# Reading a nanobody interface on a Bacteroidota toxin

A lysine stands out at this site on the target, a toxin from Bacteroidota. It sits on a helical stretch, with acidic residues on one side, hydrophobic ones on the other and a loop nearby. The binder is a nanobody (VHH). Every structure and binding effect here is a computed prediction and may be mistaken.

Target: MTKDIVQSFLDDFKVKMMILDIVFLNNRVKNAQTLALLEIPVSKQKQIIEELAIENYSEGPIEDTNFVGSPLWVFGKSIKGHELYIKISMGLPNRSTICISFHIAEFPINYPLK

Starting nanobody: QVQLQESGGGLVQSGGSLRLSCAASRNISRINFFGWYRQAPGNQRELVASIFGSSFTEYVDSVKGRFTISRDIAENTVYLQMNSLNPEDTAVYYCKGTIVLRGKAESYWGKGTQVTVSS

Co-folded model of the target and the binder:
């Protein structure tokens, strides 16, 4: 996976997010537990997504096993001393982007472009 | 400021094809989003096809496989190729361009072009 491909995805994702917003699946158990533990409000979640860079890239595109409409992309980012596992997707046409996973990583995240 | 002008609409028989053009007053490589929208009488304007950034395209289900959005930087124009048209495609078609700067999106609309598909 090259830096150009990941940068292009992030640019396109952020454009779509800015126009059609992002939905966070915060009722998923790991996500809810992370938000409660780290006291992260929803407005901060969007800011964290906006700050993702190629250095945060871990994996993707991968098959849409969550049936959200587009391939899945995985990133990692340190927040309040914890490494967060972040999984996002472009979603469905003319619908919001989606953040499926937003939780403390259970295993060290690999950063192939760092 | 971006000005957008659509052309290429008209009357076509069911099963026919049309190619819509959207000419931009500014270099289209600097515009982050282009979308083709349509509005039939009594309905809200709805997305038909879009291109985000350089190459990410999306289509609504009703046009997927029949319509193609594309850009021609040399002609400074965005196109919508419409094949296998049916009467349900009848609408005014609008081009939208969006620039994202400093976390803010500013959108510009063309004036529209009529597409009428007869049975």
């Amino acid at each position: 996976m090259t830096k150009d491909i990941v940068q292009s995805f992030l640019d396109d994702f952020k454009v779509k997010m800015m126009i059609l917003d992002i939905v966070f699946l915060n009722n998923r158990v790991k996500n809810a537990q992370t938000l409660a533990l780290l006291e992260i409000p929803v407005s901060k979640q969007k800011q964290i997504i906006e700050e993702l860079a190629i250095e945060n890239y871990s994996e993707g595109p991968i098959e849409d096993t969550n049936f959200v409409g587009s391939p899945l992309w995985v990133f990692g980012k340190s927040i309040k001393g914890h490494e967060l596992y972040i999984k996002i997707s472009m979603g469905l046409p003319n619908r919001s982007t989606i953040c499926i996973s937003f939780h403390i990583a259970e295993f060290p995240i690999n950063y192939p472009l760092k | 400021q971006v000005q957008l002008q659509e052309s290429g609409g008209g009357l076509v028989q069911s099963g026919g094809s049309l190619r819509l053009s959207c000419a931009a007053s500014r270099n289209i490589s600097r515009i982050n989003f282009f979308g083709w929208y349509r509005q039939a009488p009594g309905n809200q304007r709805e997305l038909v096809a879009s291109i985000f950034g350089s190459s990410f395209t999306e289509y609504v289900d009703s046009v997927k496989g029949r319509f193609t959005i594309s850009r021609d930087i040399a002609e400074n124009t965005v196109y919508l190729q419409m094949n296998s048209l049916n009467p349900e495609d009848t609408a005014v078609y609008y081009c939208k361009g969006t620039i994202v700067l400093r976390g803010k999106a500013e959108s510009y609309w063309g004036k529209g072009t009529q597409v009428t598909v007869s049975s």

Numbering runs sequentially along each chain and follows no antibody scheme. The lysine is target K16, and it forms a salt bridge with binder E58 in CDR2. From the same loop, F52 lies against target K16, and F56 against target D12 and M90. Binder N32 and F33 in CDR1, with T98 and V100 in CDR3, cover the hydrophobic patch of target V15, M18 and I19. Framework L47 meets target N94.

Each round makes one replacement in the working design, meaning the best so far, and is judged against it.

## The hydrophobic patch and the lysine

Round 1 is V100A, in CDR3. When it is modeled, the complex with the target is destabilized. The valine rests against target M18, while the alanine variant has no reliable placement on the toxin. Removing two methyl groups may cost useful hydrophobic contact in this starting design, so valine stays.

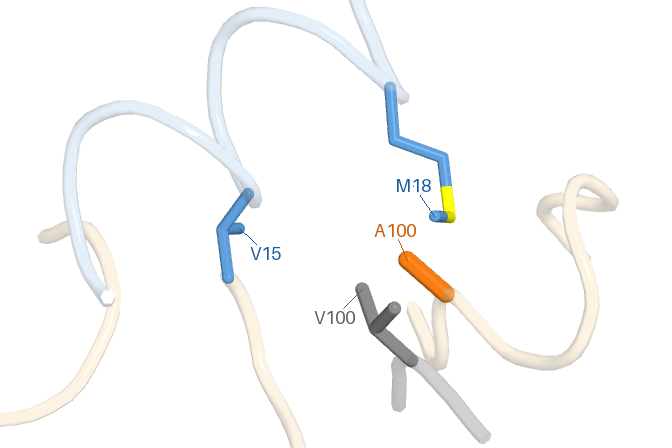
V100A near target V15 and M18, with the old side chain in gray, the new one in orange and target residues in blue. Dashes in these pictures mark polar contacts in a single prediction; the description keeps to bonds found in a majority of the models.

Round 2 is E58T, in CDR2. By the model's reckoning, this variant is a much weaker binder than the working design. Glutamate pairs with target K16 and lies against P93, but with threonine the model cannot settle on a binding mode. A short, neutral side chain cannot make that salt bridge, which probably explains the drop.

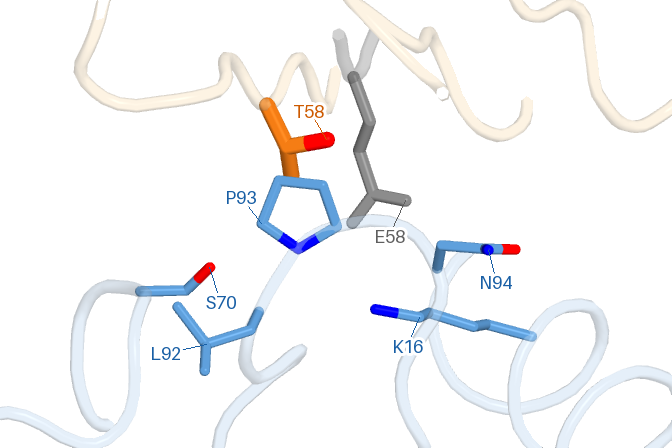
E58T with target K16, S70, L92, P93 and N94.

Round 3 is E58D. I'd call it a predicted loser for binding, though by less than threonine. Aspartate keeps the negative charge, yet its complex is also too uncertain to read. It is one methylene shorter than glutamate, so I infer that pairing with target K16 takes reach as well as charge. The starting sequence remains the working design.

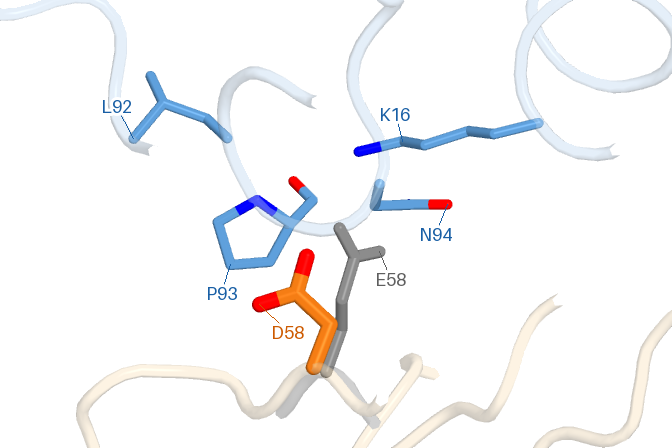
E58D beside target K16, L92, P93 and N94.

## Along CDR2 and across to the hydrophobic patch

Round 4 is G53K, in CDR2. Note that it is expected to strengthen the complex greatly. Lysine only grazes target D12, just as glycine does, and the visible changes are in its neighbors. Binder S54 gains a hydrogen bond to D12, F52 gains contact with target D12 and M90, and F56 comes away from D12.

Replacing a flexible glycine may favor a loop shape that fits the toxin, and a positive charge may suit the acidic surroundings even without a salt bridge. This round cannot separate those ideas. G53K joins the working design.

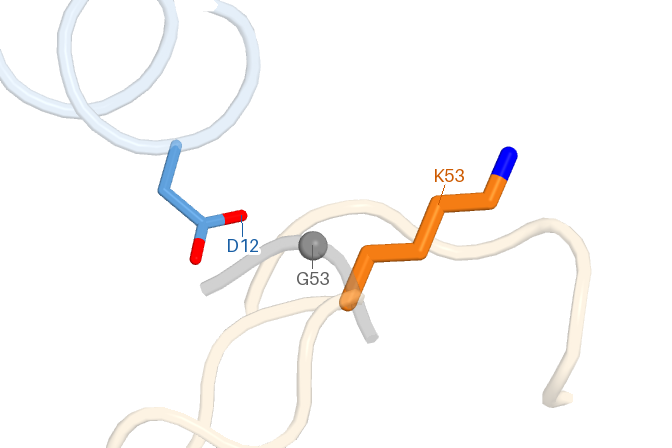
G53K next to target D12.

Round 5 is Y59F, further along CDR2. In the modeled complex, stability is essentially unaffected. Either ring only brushes target P93, so the tyrosine hydroxyl seems to contribute little to the interface. The working design keeps tyrosine.

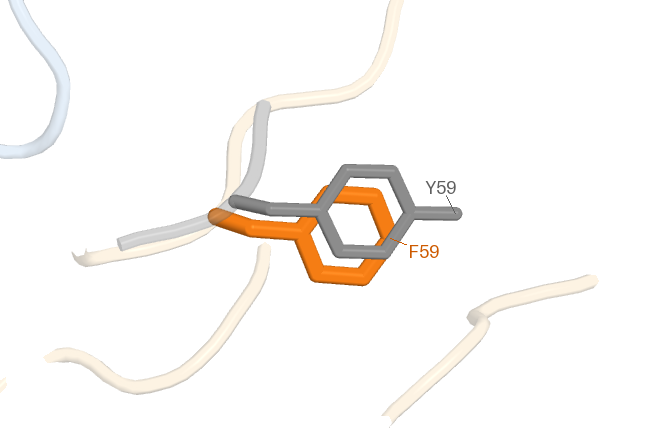
Y59F, with no target residue near enough to be drawn.

Round 6 is F33Y, in CDR1. The model rates this variant about as good a binder as the working design. Both rings lie against target I19. The hydrophobic contact survives, and the added hydroxyl appears to be tolerated without offering anything. Phenylalanine stays.

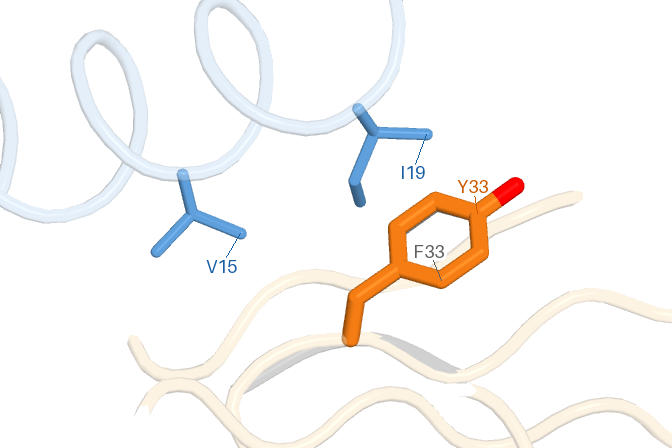
F33Y alongside target V15 and I19.

Round 7 is V100L, which I'd count as a predicted loss for binding. In the current working design, valine touches both target V15 and M18, whereas leucine touches only M18. Leucine is just as hydrophobic a choice, but it is longer and branches further from the backbone. It may fit this part of the helix awkwardly, and it is not kept.

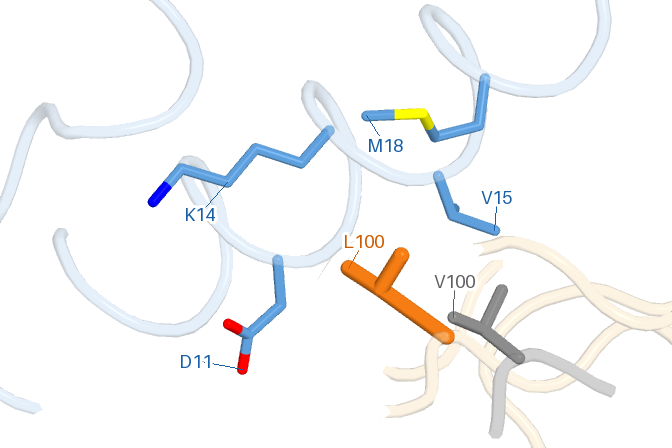
V100L with target D11, K14, V15 and M18.

## Around target D12, M90 and the nearby helix

Round 8 is S54A, in CDR2, and it is expected to weaken the complex severely. Serine donates a hydrogen bond to target D12, while the alanine variant cannot be placed with confidence. The only chemical difference is the hydroxyl, which suggests that this spot needs a polar partner for the acidic surface.

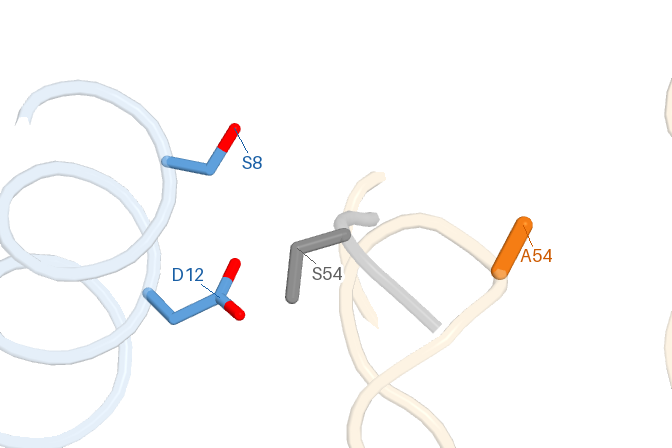
S54A, laid onto the earlier design's pose, near target S8 and D12.

Round 9 is F56V, also in CDR2. Modeling it gives a less stable complex. Phenylalanine sits against target M90, but valine loses that contact and only skims D12. Elsewhere, binder L47 gains a backbone hydrogen bond to target N94, and binder V60 comes into contact with N94 too. Those gains apparently do not make up for losing a broad ring beside the methionine, so F56 stays.

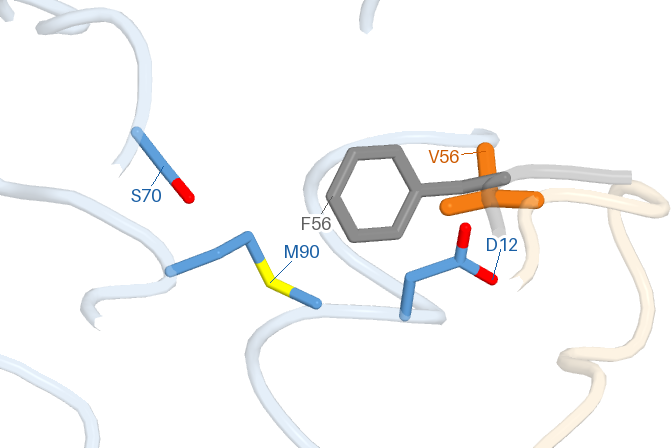
F56V with target D12, S70 and M90.

Round 10 tries V100A again, now with G53K present. By the model's reckoning, it binds about as well as the working design. Valine contacts target V15 and M18, and alanine keeps only M18.

The replacement that hurts in round 1 is tolerated here, perhaps because a better seated CDR2 makes CDR3 less critical. Alanine also gives up the same V15 contact as leucine, so that loss alone cannot explain round 7, and leucine's bulk is the likelier cause. With nothing gained, valine stays.

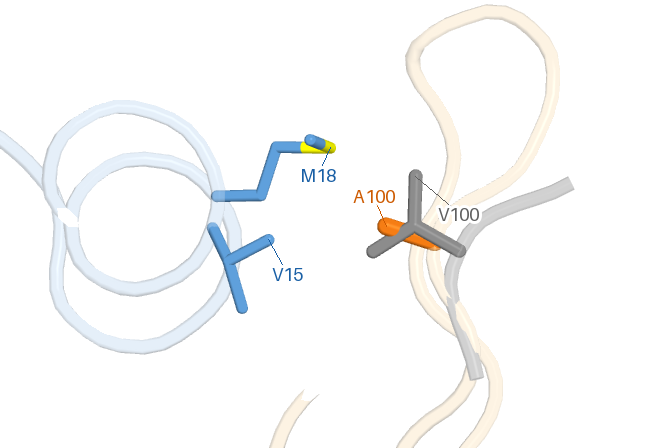
V100A in the G53K background, beside target V15 and M18.

Round 11 is S54K. I'd call this a heavy predicted loss for binding. The serine hydrogen bond to target D12 goes, and no trustworthy complex emerges to show what lysine does instead. A positive side chain looks sensible beside an aspartate, but charge alone appears insufficient here.

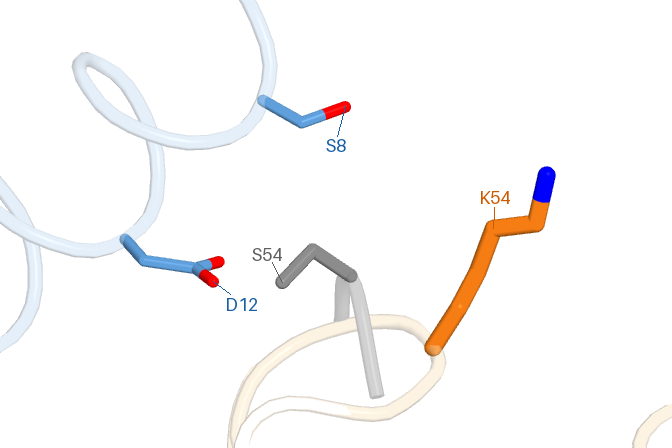
S54K, superimposed on the earlier design's pose, with target S8 and D12.

Round 12 is F33W. Note that a much weaker complex is expected. Phenylalanine rests on target I19, whereas the tryptophan variant has no dependable docking position. Since tyrosine is tolerated, my guess is that the space suits a single ring and the wider indole crowds it.

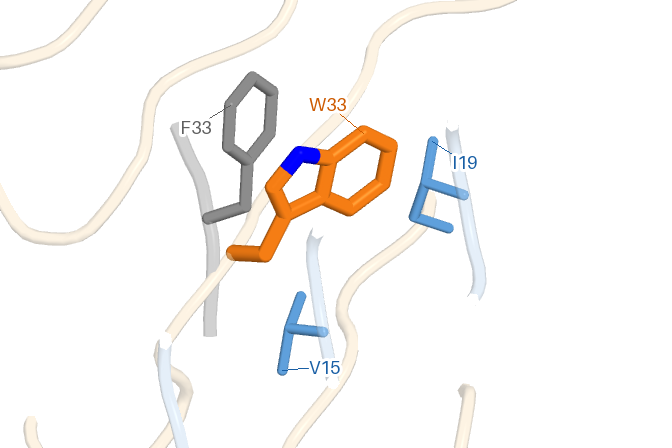
F33W near target V15 and I19.

Round 13 is S54L. When it is modeled, the complex is badly destabilized. Leucine cannot replace serine's hydrogen bond to target D12, and the binding mode again becomes uncertain. Putting a hydrophobic group against a carboxylate would plausibly cost the acid some of its hydration and offer nothing in return. The working design still differs from the start only by G53K.

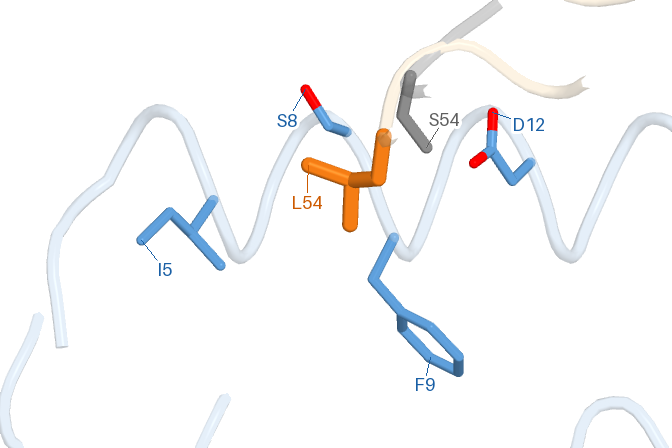
S54L with target I5, S8, F9 and D12.

## The CDR2 face, between helix and loop

Round 14 is F56M. The model makes this variant a weaker binder than the working design. Methionine touches target M90 just as phenylalanine does, so the contacts do not explain the result. Taken with F56V, it suggests that a flat, rigid ring serves better here than either a small or a flexible hydrophobic side chain.

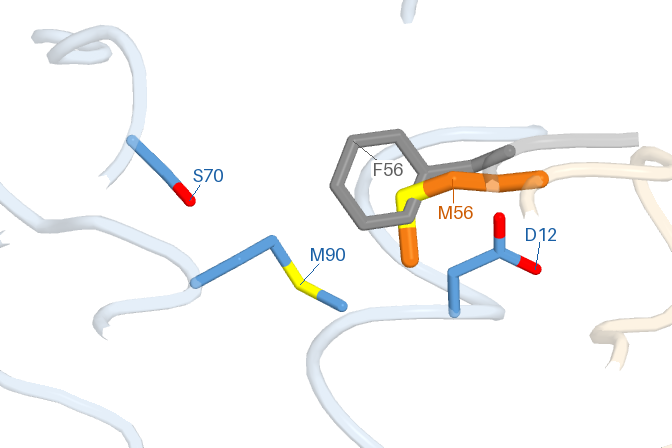
F56M beside target D12, S70 and M90.

Round 15 is E58N, and I'd call it a big loser for predicted binding. Glutamate supplies the salt bridge to target K16 and the contact with P93, while asparagine leaves the nanobody's position unresolved. Its amide can form hydrogen bonds, but it lacks both the charge and the length that this position seems to need.

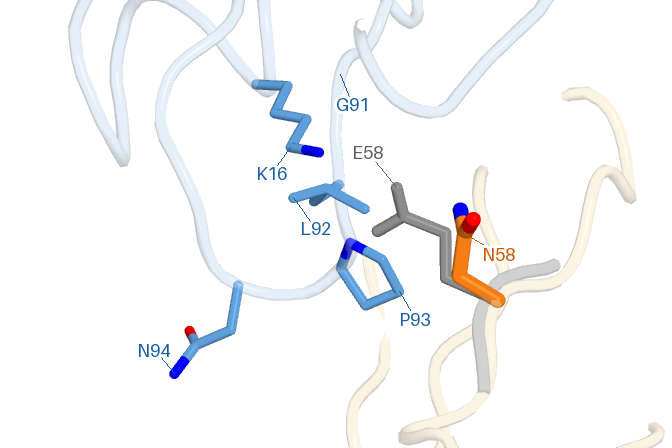
E58N, laid onto the earlier design's pose, with target K16, G91, L92, P93 and N94.

Round 16 is E58H, which is expected to weaken the complex sharply. Again, glutamate's contacts with target K16 and P93 give way to a model too uncertain to interpret. Histidine is bulky and mostly neutral, making it an unlikely substitute for a carboxylate beside lysine. E58 stays.

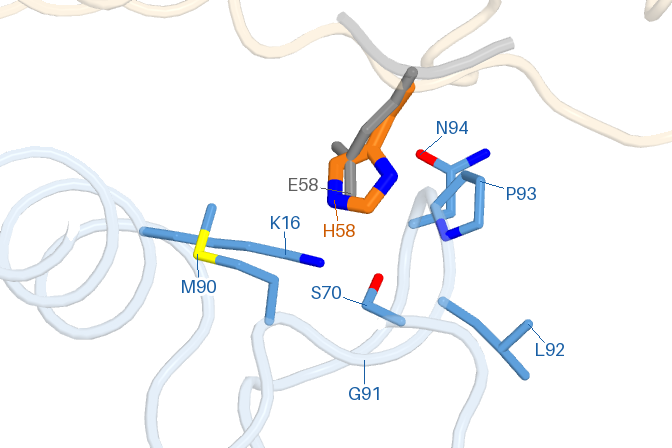
E58H with target K16, S70 and the loop from M90 to N94.

Round 17 is S54R. When it is modeled, the complex with the target is stabilized. Serine offers a hydrogen bond to target D12, but arginine reaches along the helix, forming salt bridges with target D4 and D11 and a hydrogen bond with S8. It also lies against S8, D11 and D12 and makes a backbone hydrogen bond to D12. Binder S55 and F56 gain backbone hydrogen bonds to D12 as well, and F56 settles against that residue again.

Why does arginine work where lysine does not? Its flat guanidinium group reaches further and donates hydrogen bonds in several directions, which probably lets it span acidic residues that lysine's compact amine cannot. The serine hydroxyl thus seems dispensable when the backbone engages D12 and the side chain finds other partners. S54R joins G53K in the working design.

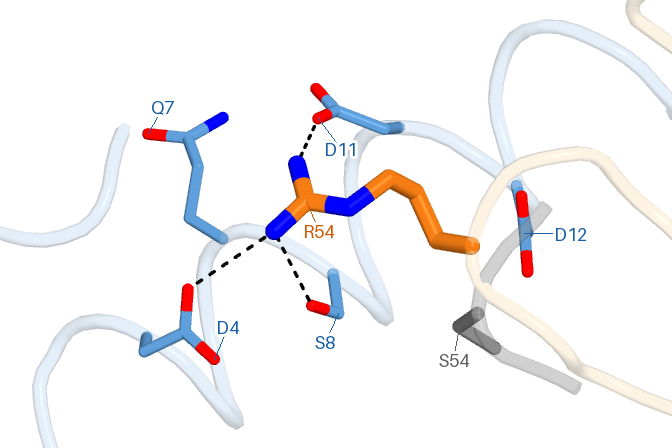
S54R with target D4, Q7, S8, D11 and D12.

Round 18 is F52M, in CDR2. By the model's reckoning, this variant is a far weaker binder than the working design. Both side chains touch target D12, V15 and K16, and binder V100 even gains contact with target I19, so the contacts do not account for the drop. The rigid ring may fill this space more fully or help brace the loop. Phenylalanine stays.

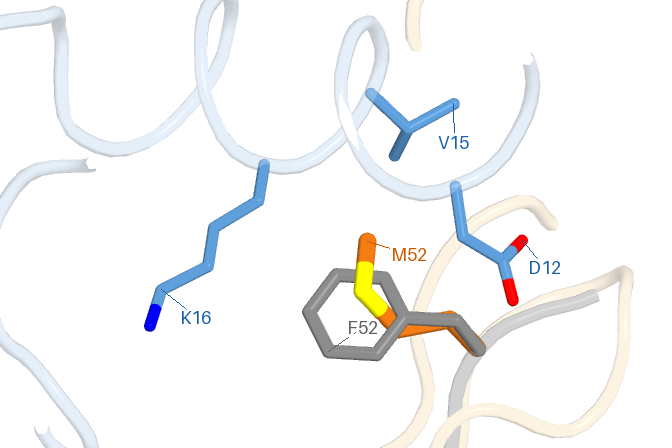
F52M against target D12, V15 and K16.

## What this target wants from a binder

The best design overall is G53K+S54R. It is predicted to bind far better than the starting nanobody, and its interface is modeled with confidence.

Final nanobody: QVQLQESGGGLVQSGGSLRLSCAASRNISRINFFGWYRQAPGNQRELVASIFKRSFTEYVDSVKGRFTISRDIAENTVYLQMNSLNPEDTAVYYCKGTIVLRGKAESYWGKGTQVTVSS

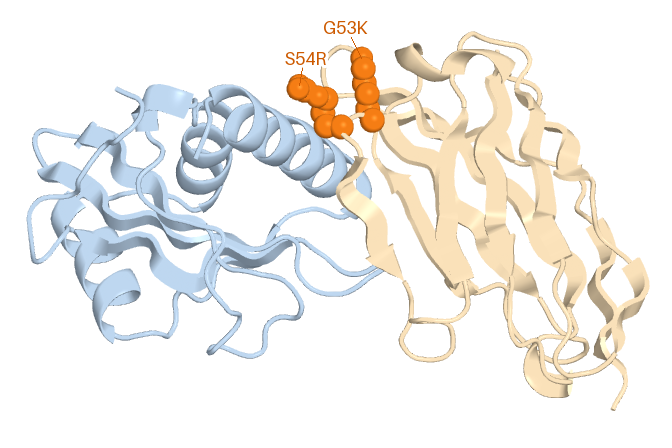
The whole final complex, with the target in pale blue, the binder in pale orange and the side chains changed by G53K+S54R as orange spheres.

The predictions favor an interface carried mainly by CDR2, with charges matched in both sign and geometry. Binder position 58 wants glutamate opposite target K16, and shorter or neutral side chains fare worse. Position 54 does best with arginine reaching target D4, S8 and D11, while the loop's backbone holds D12. Serine is workable there, but alanine, leucine and lysine are best avoided. Lysine is favored over glycine at 53, probably for an indirect effect, and R54 is tested only in its presence.

For packing, the predictions favor phenylalanine at binder 52, against target D12, V15 and K16, and at 56, against M90. Methionine is a poorer choice at both, even though it touches the same residues, and valine falls short at 56. Over the hydrophobic patch, modest size is preferred: phenylalanine or tyrosine at binder 33 against target I19, and valine at 100 against M18, with alanine acceptable once K53 is present. Position 59 takes tyrosine or phenylalanine equally well. The modeled results argue against adding bulk over the patch, whether as tryptophan at 33 or leucine at 100.